Scientist: The target is the bacterial Doc toxin (death on curing protein): MIKIIWTEPAISDLEKIRSYIAQDSEVYAAALILELFQSVDQLEHFPQSGRIVPELNQEDTREVIVGNYRVIYDFIDLKIRILGILHGAQNFQISRLR

The starting nanobody, numbered sequentially along its chain, is: EVQLVESGGGLVQPGGSLRLSCAASDYSYRFPVMGWYRQAPGKGREFVAAISYEGGAAYADSVKGRFTISRDNSKNTVYLQMNSLRAEDTAVYYCAAVEISRGPRIYWGQGTQVTVSS

Modelled complex:
């Protein structure tokens, strides 16, 4: 059984995104959050469905796109770790993995 | 662990209406987002509608103007009022609820069948 693990940086990203978007548009926030969780849930069944993160070019570190956000994850030893959630314009920094 | 229980599905004629309900088993949960997905035979699960705790609602383009999502936070229940139903609305409808503060997770109901047929 593949496990999905939310890292502390990813939880922090999630909370910031929810709070930020809800202040401007509860409509968009509700839809985005639901789609984000649905997309992450699908990784349990299709763990390599995300594309390799272009900044890193590492086979095990991948992303799925939800709206204008990049959900960064890795898949190692039958575990999926959600590493971060970035707006599409943000550069992924490897320091966030630690 | 919370369970989501859907009800209100059934067989209805084109142009008809149905009201779906989905109640969470543990009212101590405060779900920031609840919503509905649907899955027709041979297709993937498709977004239908979402609603925030504060009442902000979003809809798929295919259902906008015909479906209305609402929630009763005191009962931890989400509803989907479906009007002007069409054959293409035939699907199993799944309730979804997102938890964040107790650990990020999505909960799914077992689904309720909606069939729109002459």
């Amino acid at each position: 059984m593949i496990k999905i693990i939310w890292t502390e940086p990813a939880i922090s990203d999630l909370e910031k995104i929810r709070s930020y978007i809800a202040q401007d548009s509860e409509v968009y926030a509700a839809a985005l959050i639901l789609e984000l969780f649905q997309s992450v849930d699908q990784l349990e069944h299709f763990p390599q469905s995300g594309r390799i993160v272009p900044e890193l070019n590492q086979e095990d570190t991948r992303e799925v796109i939800v709206g204008n956000y990049r959900v960064i994850y890795d898949f190692i030893d039958l575990k999926i770790r959600i590493l971060g959630i970035l707006h599409g314009a943000q550069n992924f920094q490897i320091s966030r993995l630690r | 662990e919370v369970q989501l229980v859907e009800s209100g599905g059934g067989l209805v004629q084109p142009g008809g209406s149905l009201r779906l309900s989905c109640a969470a088993s543990d009212y101590s949960y405060r779900f920031p987002v609840m919503g509905w997905y649907r899955q027709a035979p041979g297709k993937g699960r498709e977004f239908v509608a979402a609603i925030s705790y504060e009442g902000g609602a979003a809809y798929a383009d295919s259902v906008k103007g015909r479906f209305t999502i609402s929630r009763d936070n005191s009962k931890n229940t989400v509803y989907l009022q479906m009007n002007s139903l069409r054959a293409e609305d035939t699907a199993v409808y799944y309730c979804a609820a997102v938890e964040i503060s107790r650990g990020p997770r999505i909960y799914w109901g077992q689904g309720t069948q909606v069939t729109v047929s002459s």

Colleague: All structures and binding effects here are computational predictions, not measurements.

Scientist: The first candidate mutates the binder with Val33→Leu, Ser52→Pro, Pro104→Ile and Arg105→Lys. Val33 touches target Ala30, Ile33 and Leu34, and Pro104 meets target Trp6, Ile11, Leu14 and Phe37; the others make little contact. Is this affinity-enhancing, affinity-reducing or affinity-neutral?

Colleague: Strongly affinity-reducing, by prediction. No reliable binding arrangement emerges, so contacts cannot explain it. The starting design remains the template for further mutations.

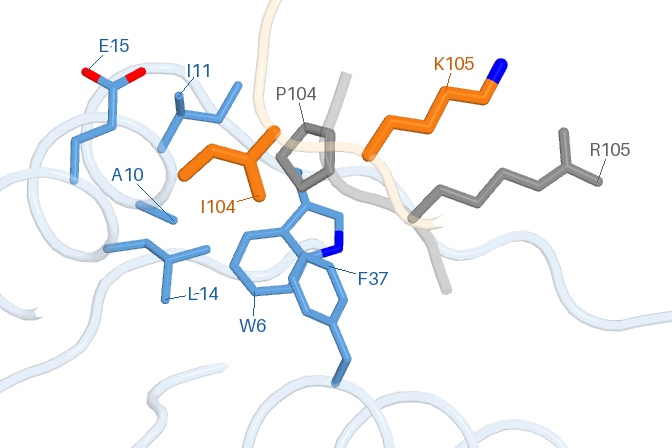
Pro104→Ile and Arg105→Lys near target Trp6, Ile11 and Phe37, with old side chains gray, new ones orange and target residues blue. Each close-up shows one of several predicted models, with close polar atoms joined by dashes; the text follows the consensus of the predictions, so the two can differ.

Scientist: Rate Ile51→Val, Glu54→Ile, Ile100→Pro and Ile106→Val as positive, negative or null for affinity. On the target, the old residues respectively graze Ala30, meet Glu26, cover Leu14 and Phe37, and touch Phe37 and Asp41.

Colleague: Very negative, the prediction says, so the template stays. The complex is too uncertain to read, though proline at 100 might distort the binder's CDR3 loop.

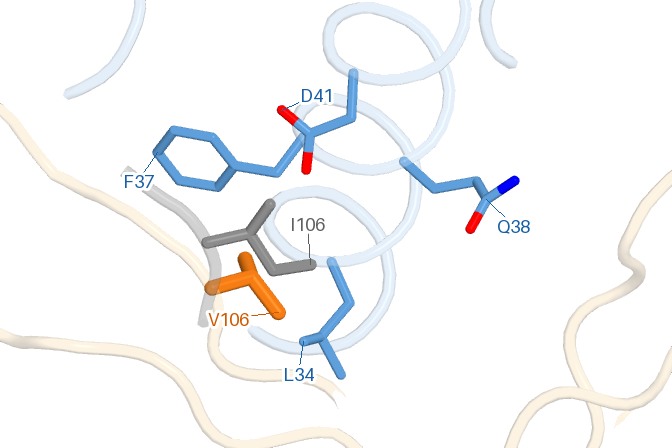
Ile106→Val beside target Phe37 and Asp41.

Scientist: Do Gly35→Tyr, Gly56→Ile, Ala57→Met and Val98→Phe reduce affinity? Val98 in CDR3 rests against target Ile33, Leu34 and Phe37, while the others only skim the surface.

Colleague: Yes, predicted affinity falls sharply. Binder Tyr35 reaches target Ala30 and Phe98 keeps target Ile33 and Phe37, but the binder shifts and its Tyr37 loses a hydrogen bond to target Glu35. The added bulk probably fits poorly against this helix.

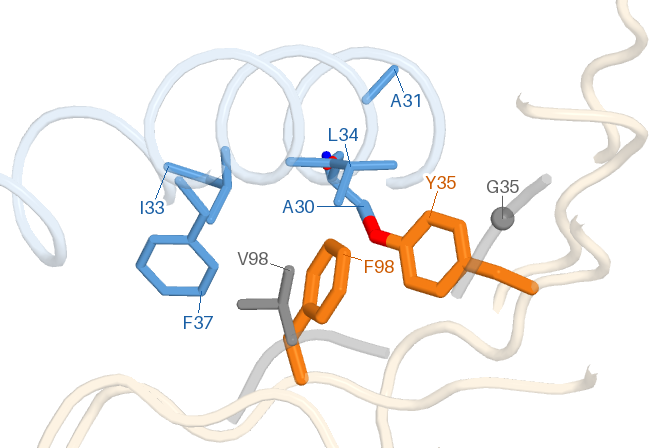
Val98→Phe and Gly35→Tyr against target Ala30, Ile33 and Phe37.

Scientist: How would you categorise Pro32→Tyr in CDR1 with Ser52→Thr in CDR2? Pro32 just brushes target Arg18, and Ser52 target Glu26 and Ala30.

Colleague: Affinity-enhancing in the prediction, and this becomes the template. Tyr32 lies against target Arg18 and Ile33, and Thr52 against target Ala30. The aromatic ring plausibly covers surface that proline cannot reach.

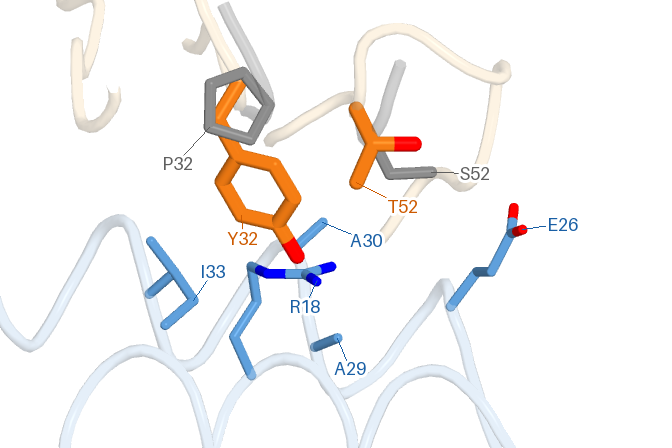
Pro32→Tyr and Ser52→Thr near target Arg18, Ala30 and Ile33.

Scientist: Rate Thr52→Ser with Glu54→Asp. Thr52 sits on target Ala30, and Glu54 scarcely reaches target Glu26.

Colleague: Null, most likely: predicted affinity is about the same, and the template stays. Ser52 makes only glancing contact, and Asp54 nothing steady. This suggests that binder Tyr32 supplies most of the previous gain.

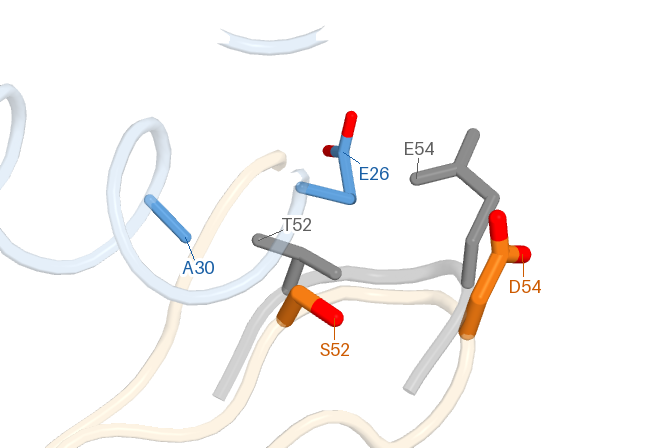
Thr52→Ser and Glu54→Asp near target Glu26 and Ala30.

Scientist: Do Thr52→Phe and Ile106→Gln reduce affinity? Thr52 contacts target Ala30, and Ile106 target Phe37 and Asp41.

Colleague: Yes, a large drop is predicted. Phe52 adds target Glu26, Gln106 keeps only target Phe37, and the binder's framework loses contacts with target Leu34 and Glu35. Crowding at 52 or a polar amide against the target's ring could be responsible.

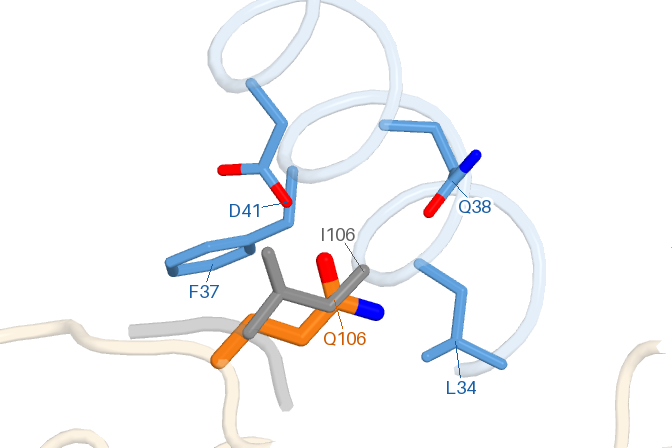
Ile106→Gln beside target Phe37 and Asp41.

Scientist: Categorise Ala58→Leu with Ile106→Met. Ala58 touches target Val27 and Ala31, and Ile106 still meets target Phe37 and Asp41.

Colleague: Affinity-enhancing as modelled, so both enter the template. Leu58 keeps the same partners, while Met106 lies on target Phe37 and Gln38. Binder Tyr37 switches its hydrogen bond from target Glu35 to Gln38, and binder Tyr32 bonds to the backbone of target Ala30. Longer nonpolar side chains may fit the helix more snugly.

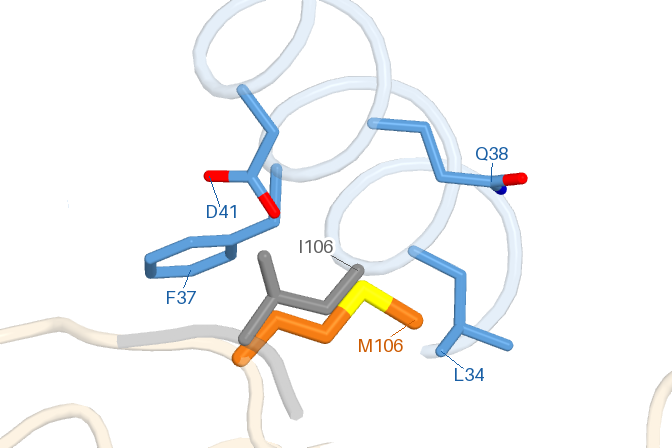
Ile106→Met beside target Phe37, Gln38 and Asp41.

Scientist: How do you rate Tyr32→His, Val33→Pro, Glu54→Leu and Ser101→Gly? Tyr32 touches target Arg18, Ala30 and Ile33, and Val33 target Leu34. Glu54 lies near the target's like-charged Glu26, and Ser101 has no steady partner.

Colleague: Negative for predicted affinity. Pro33 meets target Ala30 and Leu34, and Leu54 target Glu26, but His32 and Gly101 hardly engage. Losing tyrosine's packing and hydrogen bond may outweigh any relief of charge repulsion.

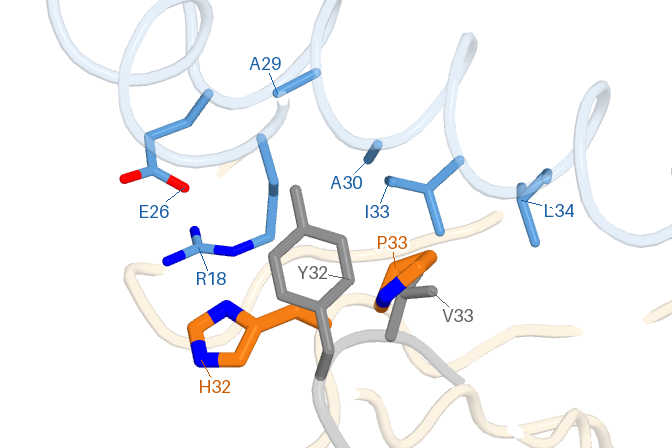
Tyr32→His and Val33→Pro near target Arg18, Ala30, Ile33 and Leu34.

Scientist: Do Tyr32→Asn, Ile100→Leu, Ser101→Val and Met106→Ala weaken binding? Tyr32 has those same partners and Ser101 none; Ile100 touches target Leu14 and Arg18, and Met106 target Phe37 and Gln38.

Colleague: Yes, binding is expected to be far weaker. Asn32 and Val101 hold no contact, Leu100 only grazes target Arg18, and Ala106 keeps just target Phe37. Thinner packing at several sites is the likely cause.

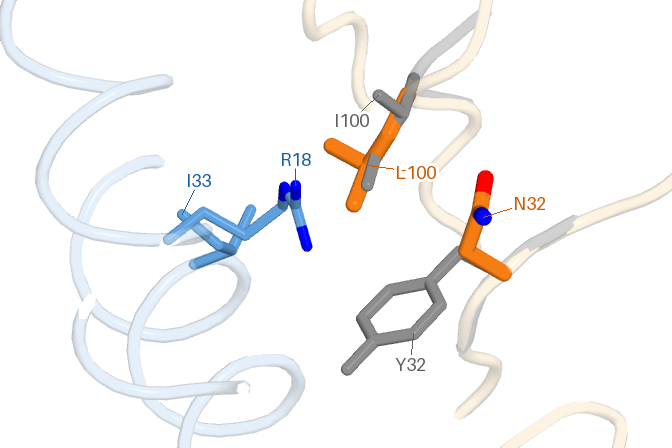
Ile100→Leu and Tyr32→Asn near target Arg18 and Ile33, with the old binder laid onto the new pose.

Scientist: Categorise Ala57→Ile, Glu99→Ala, Ser101→Leu and Arg105→Gly. Ala57 brushes target Val27, Glu99 and Arg105 brush target Phe37, and Ser101 has no lasting contact.

Colleague: Affinity-enhancing, by computation, and all four join the template. Leu101 now rests against target Glu15, while the other three remain peripheral. Binder Tyr32 also gains a hydrogen bond to target Glu26. Leucine may extend the interface along glutamate's carbon chain, but no single mutation can take the credit.

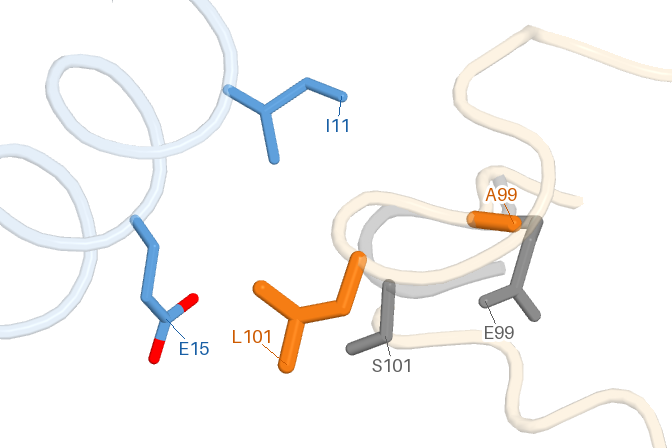
Ser101→Leu and Glu99→Ala with target Ile11 and Glu15.

Scientist: Rate Tyr32→Asn, Val33→Ile, Ile57→Thr and Met106→Ile. Tyr32 spans target Arg18, Glu26, Ala30 and Ile33. Val33 meets target Leu34, Ile57 skims target Val27, and Met106 covers target Phe37 and Gln38.

Colleague: Negative, according to the prediction. The binder's new Ile33 touches more of the helix, but Asn32 scarcely reaches target Arg18, and Ile106 loses target Gln38. Asparagine is probably too small to replace the ring.

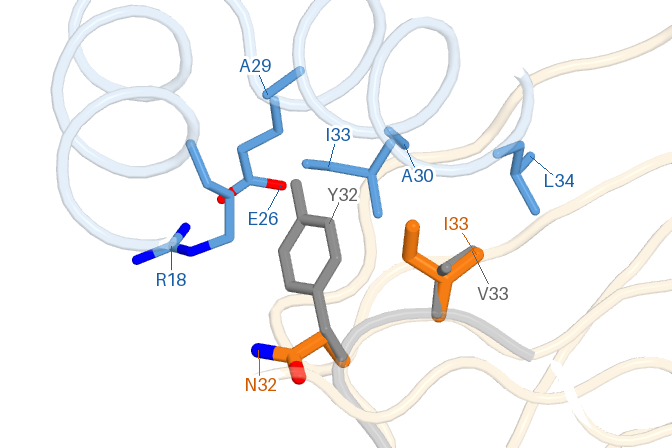
Tyr32→Asn and Val33→Ile near target Arg18, Glu26, Ala30 and Leu34.

Scientist: Do Ala50→Thr, Thr52→Ser, Leu58→Arg and Pro104→Asp reduce affinity? Ala50 grazes target Leu34, Thr52 meets target Glu26 and Ala30, Leu58 target Val27 and Ala31, and Pro104 target Trp6, Ile11 and Phe37.

Colleague: Yes, they lower the computed affinity. Thr50 and Arg58 keep the same partners, and Ser52 retains a hydrogen bond to target Glu26, but Asp104 nearly lets go. A carboxylate likely suits that hydrophobic patch poorly.

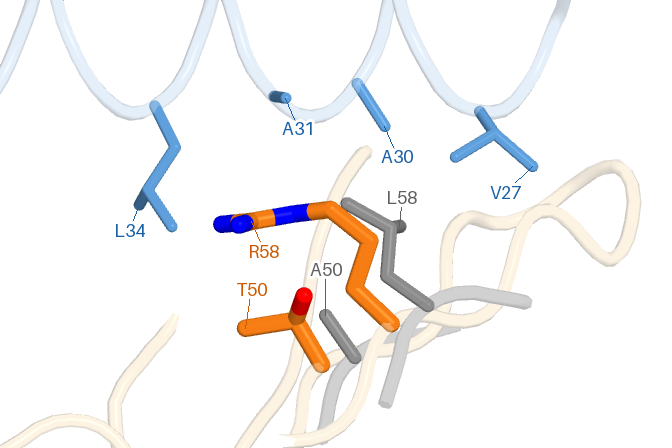
Leu58→Arg and Ala50→Thr near target Val27, Ala31 and Leu34.

Scientist: Which category fits Ile100→His with Pro104→Ala? Ile100 contacts target Leu14, Glu15, Arg18 and Ile33, and Pro104 target Trp6, Ile11 and Phe37.

Colleague: Affinity-reducing, by a wide predicted margin. His100 merely brushes target Phe37, and Ala104 has no stable contact. CDR3 appears to lose two anchors together.

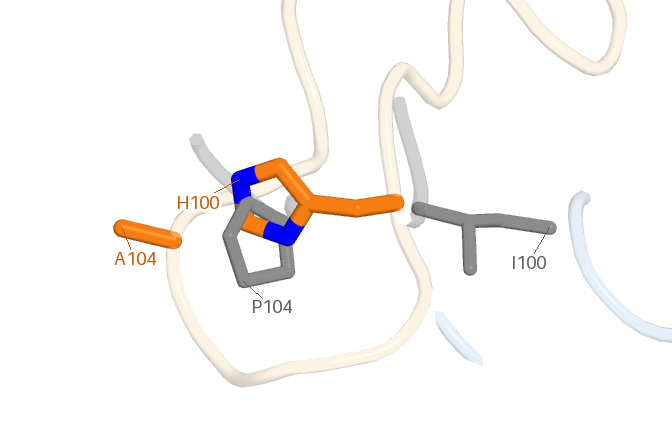
Ile100→His and Pro104→Ala, with the old binder laid onto the new pose and no target residue close enough to draw.

Scientist: Is Val33→Asn with Gly105→Ile positive, negative or null? Val33 sits on target Leu34, and Gly105 lightly touches target Phe37.

Colleague: Strongly negative for predicted affinity. There is no dependable complex to explain why, though burying an amide or restricting the loop by replacing glycine could each be costly.

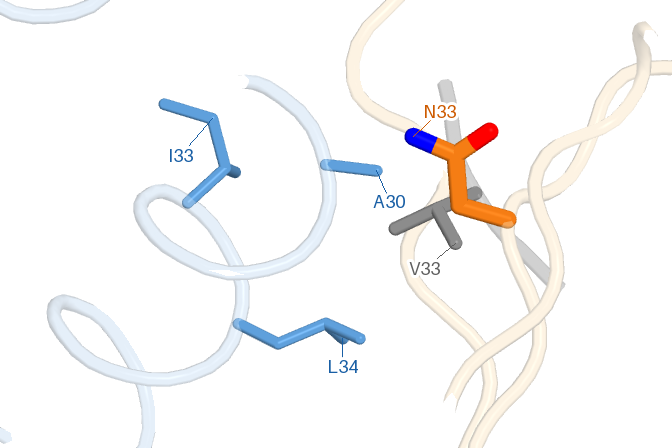
Val33→Asn near target Ala30, Ile33 and Leu34.

Scientist: Do Ile100→Tyr and Leu101→Thr reduce affinity? Ile100 lies against target Leu14, Glu15, Arg18 and Ile33, and Leu101 against target Glu15.

Colleague: Yes, modelled affinity drops. Tyr100 hydrogen-bonds to target Glu15 and Arg18 but leaves target Ile33. Thr101 disengages, and binder Tyr32 loses target Glu26. The new bonds must compete with water and may not repay the lost packing.

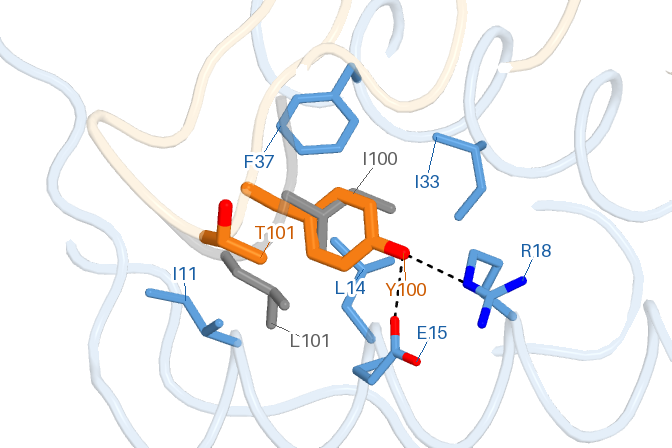
Ile100→Tyr and Leu101→Thr near target Leu14, Glu15 and Arg18.

Scientist: Categorise Tyr32→Met with Pro104→Val. Tyr32 covers target Arg18, Ala30 and Ile33 and hydrogen-bonds to target Glu26; Pro104 meets target Trp6, Ile11 and Phe37.

Colleague: Affinity-reducing, as predicted. Val104 keeps all three partners, and Met32 all but target Glu26. The missing hydroxyl may matter, as may proline's hold on the loop's shape.

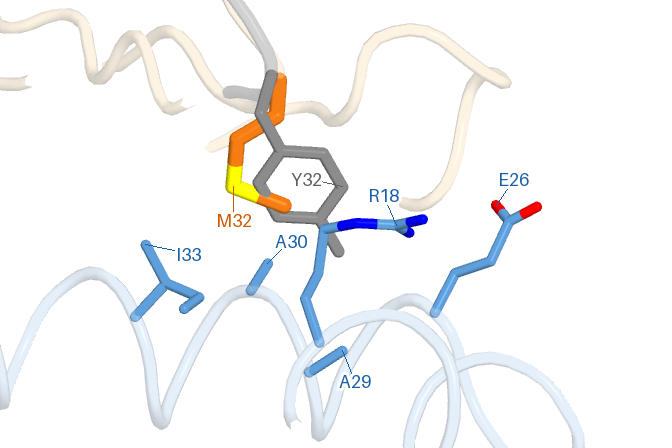
Tyr32→Met near target Arg18, Glu26, Ala30 and Ile33.

Scientist: Rate Leu58→Met with Ile100→His. Leu58 touches target Val27 and Ala31, and Ile100 target Leu14, Glu15, Arg18 and Ile33.

Colleague: Negative for expected affinity. Met58 adds target Ala30, while His100 trades target Ile33 for Phe37 and hydrogen-bonds to target Glu15 and Arg18. These contacts do not explain the decline, though stripping water from histidine may carry a cost.

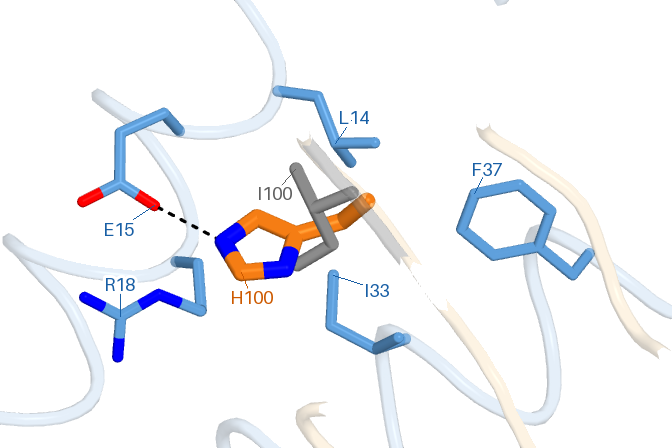
Ile100→His near target Leu14, Glu15, Arg18 and Phe37.

Scientist: Which design is best overall?

Colleague: The current template, predicted to bind far better than the start. It carries Pro32→Tyr, Ser52→Thr, Ala57→Ile, Ala58→Leu, Glu99→Ala, Ser101→Leu, Arg105→Gly and Ile106→Met. Its sequence is: EVQLVESGGGLVQPGGSLRLSCAASDYSYRFYVMGWYRQAPGKGREFVAAITYEGGILYADSVKGRFTISRDNSKNTVYLQMNSLRAEDTAVYYCAAVAILRGPGMYWGQGTQVTVSS

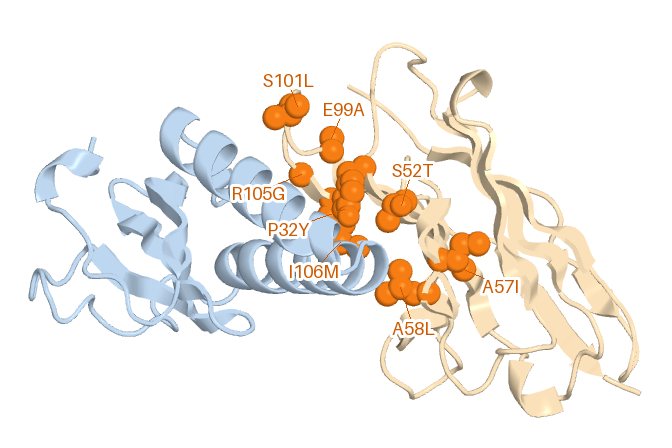
The whole final complex, with the target pale blue, the binder pale orange and side chains that differ from the start as orange spheres.

Scientist: What does this target want from a binder?

Colleague: The predictions favor nonpolar coverage of its helices, supported by a few hydrogen bonds. In CDR1, that means Tyr32, with its ring on target Arg18, Ala30 and Ile33 and a bond to target Glu26, beside Val33 on target Leu34. In CDR2, they favor threonine or serine at 52 and leucine at 58 over target Val27 and Ala31.

In CDR3, they favor Val98, Pro104 and Met106 around target Phe37, with the proline also covering target Trp6 and Ile11. Binder Ile100 and Leu101 extend the packing toward target Leu14, Glu15 and Arg18, and framework Tyr37 hydrogen-bonds to target Gln38.

They disfavor candidates that replace binder Tyr32, put polar side chains at binder positions 33, 100, 104 or 106, or add large rings at 35, 52 or 98. Because the mutations come in groups, each of these preferences is an inference.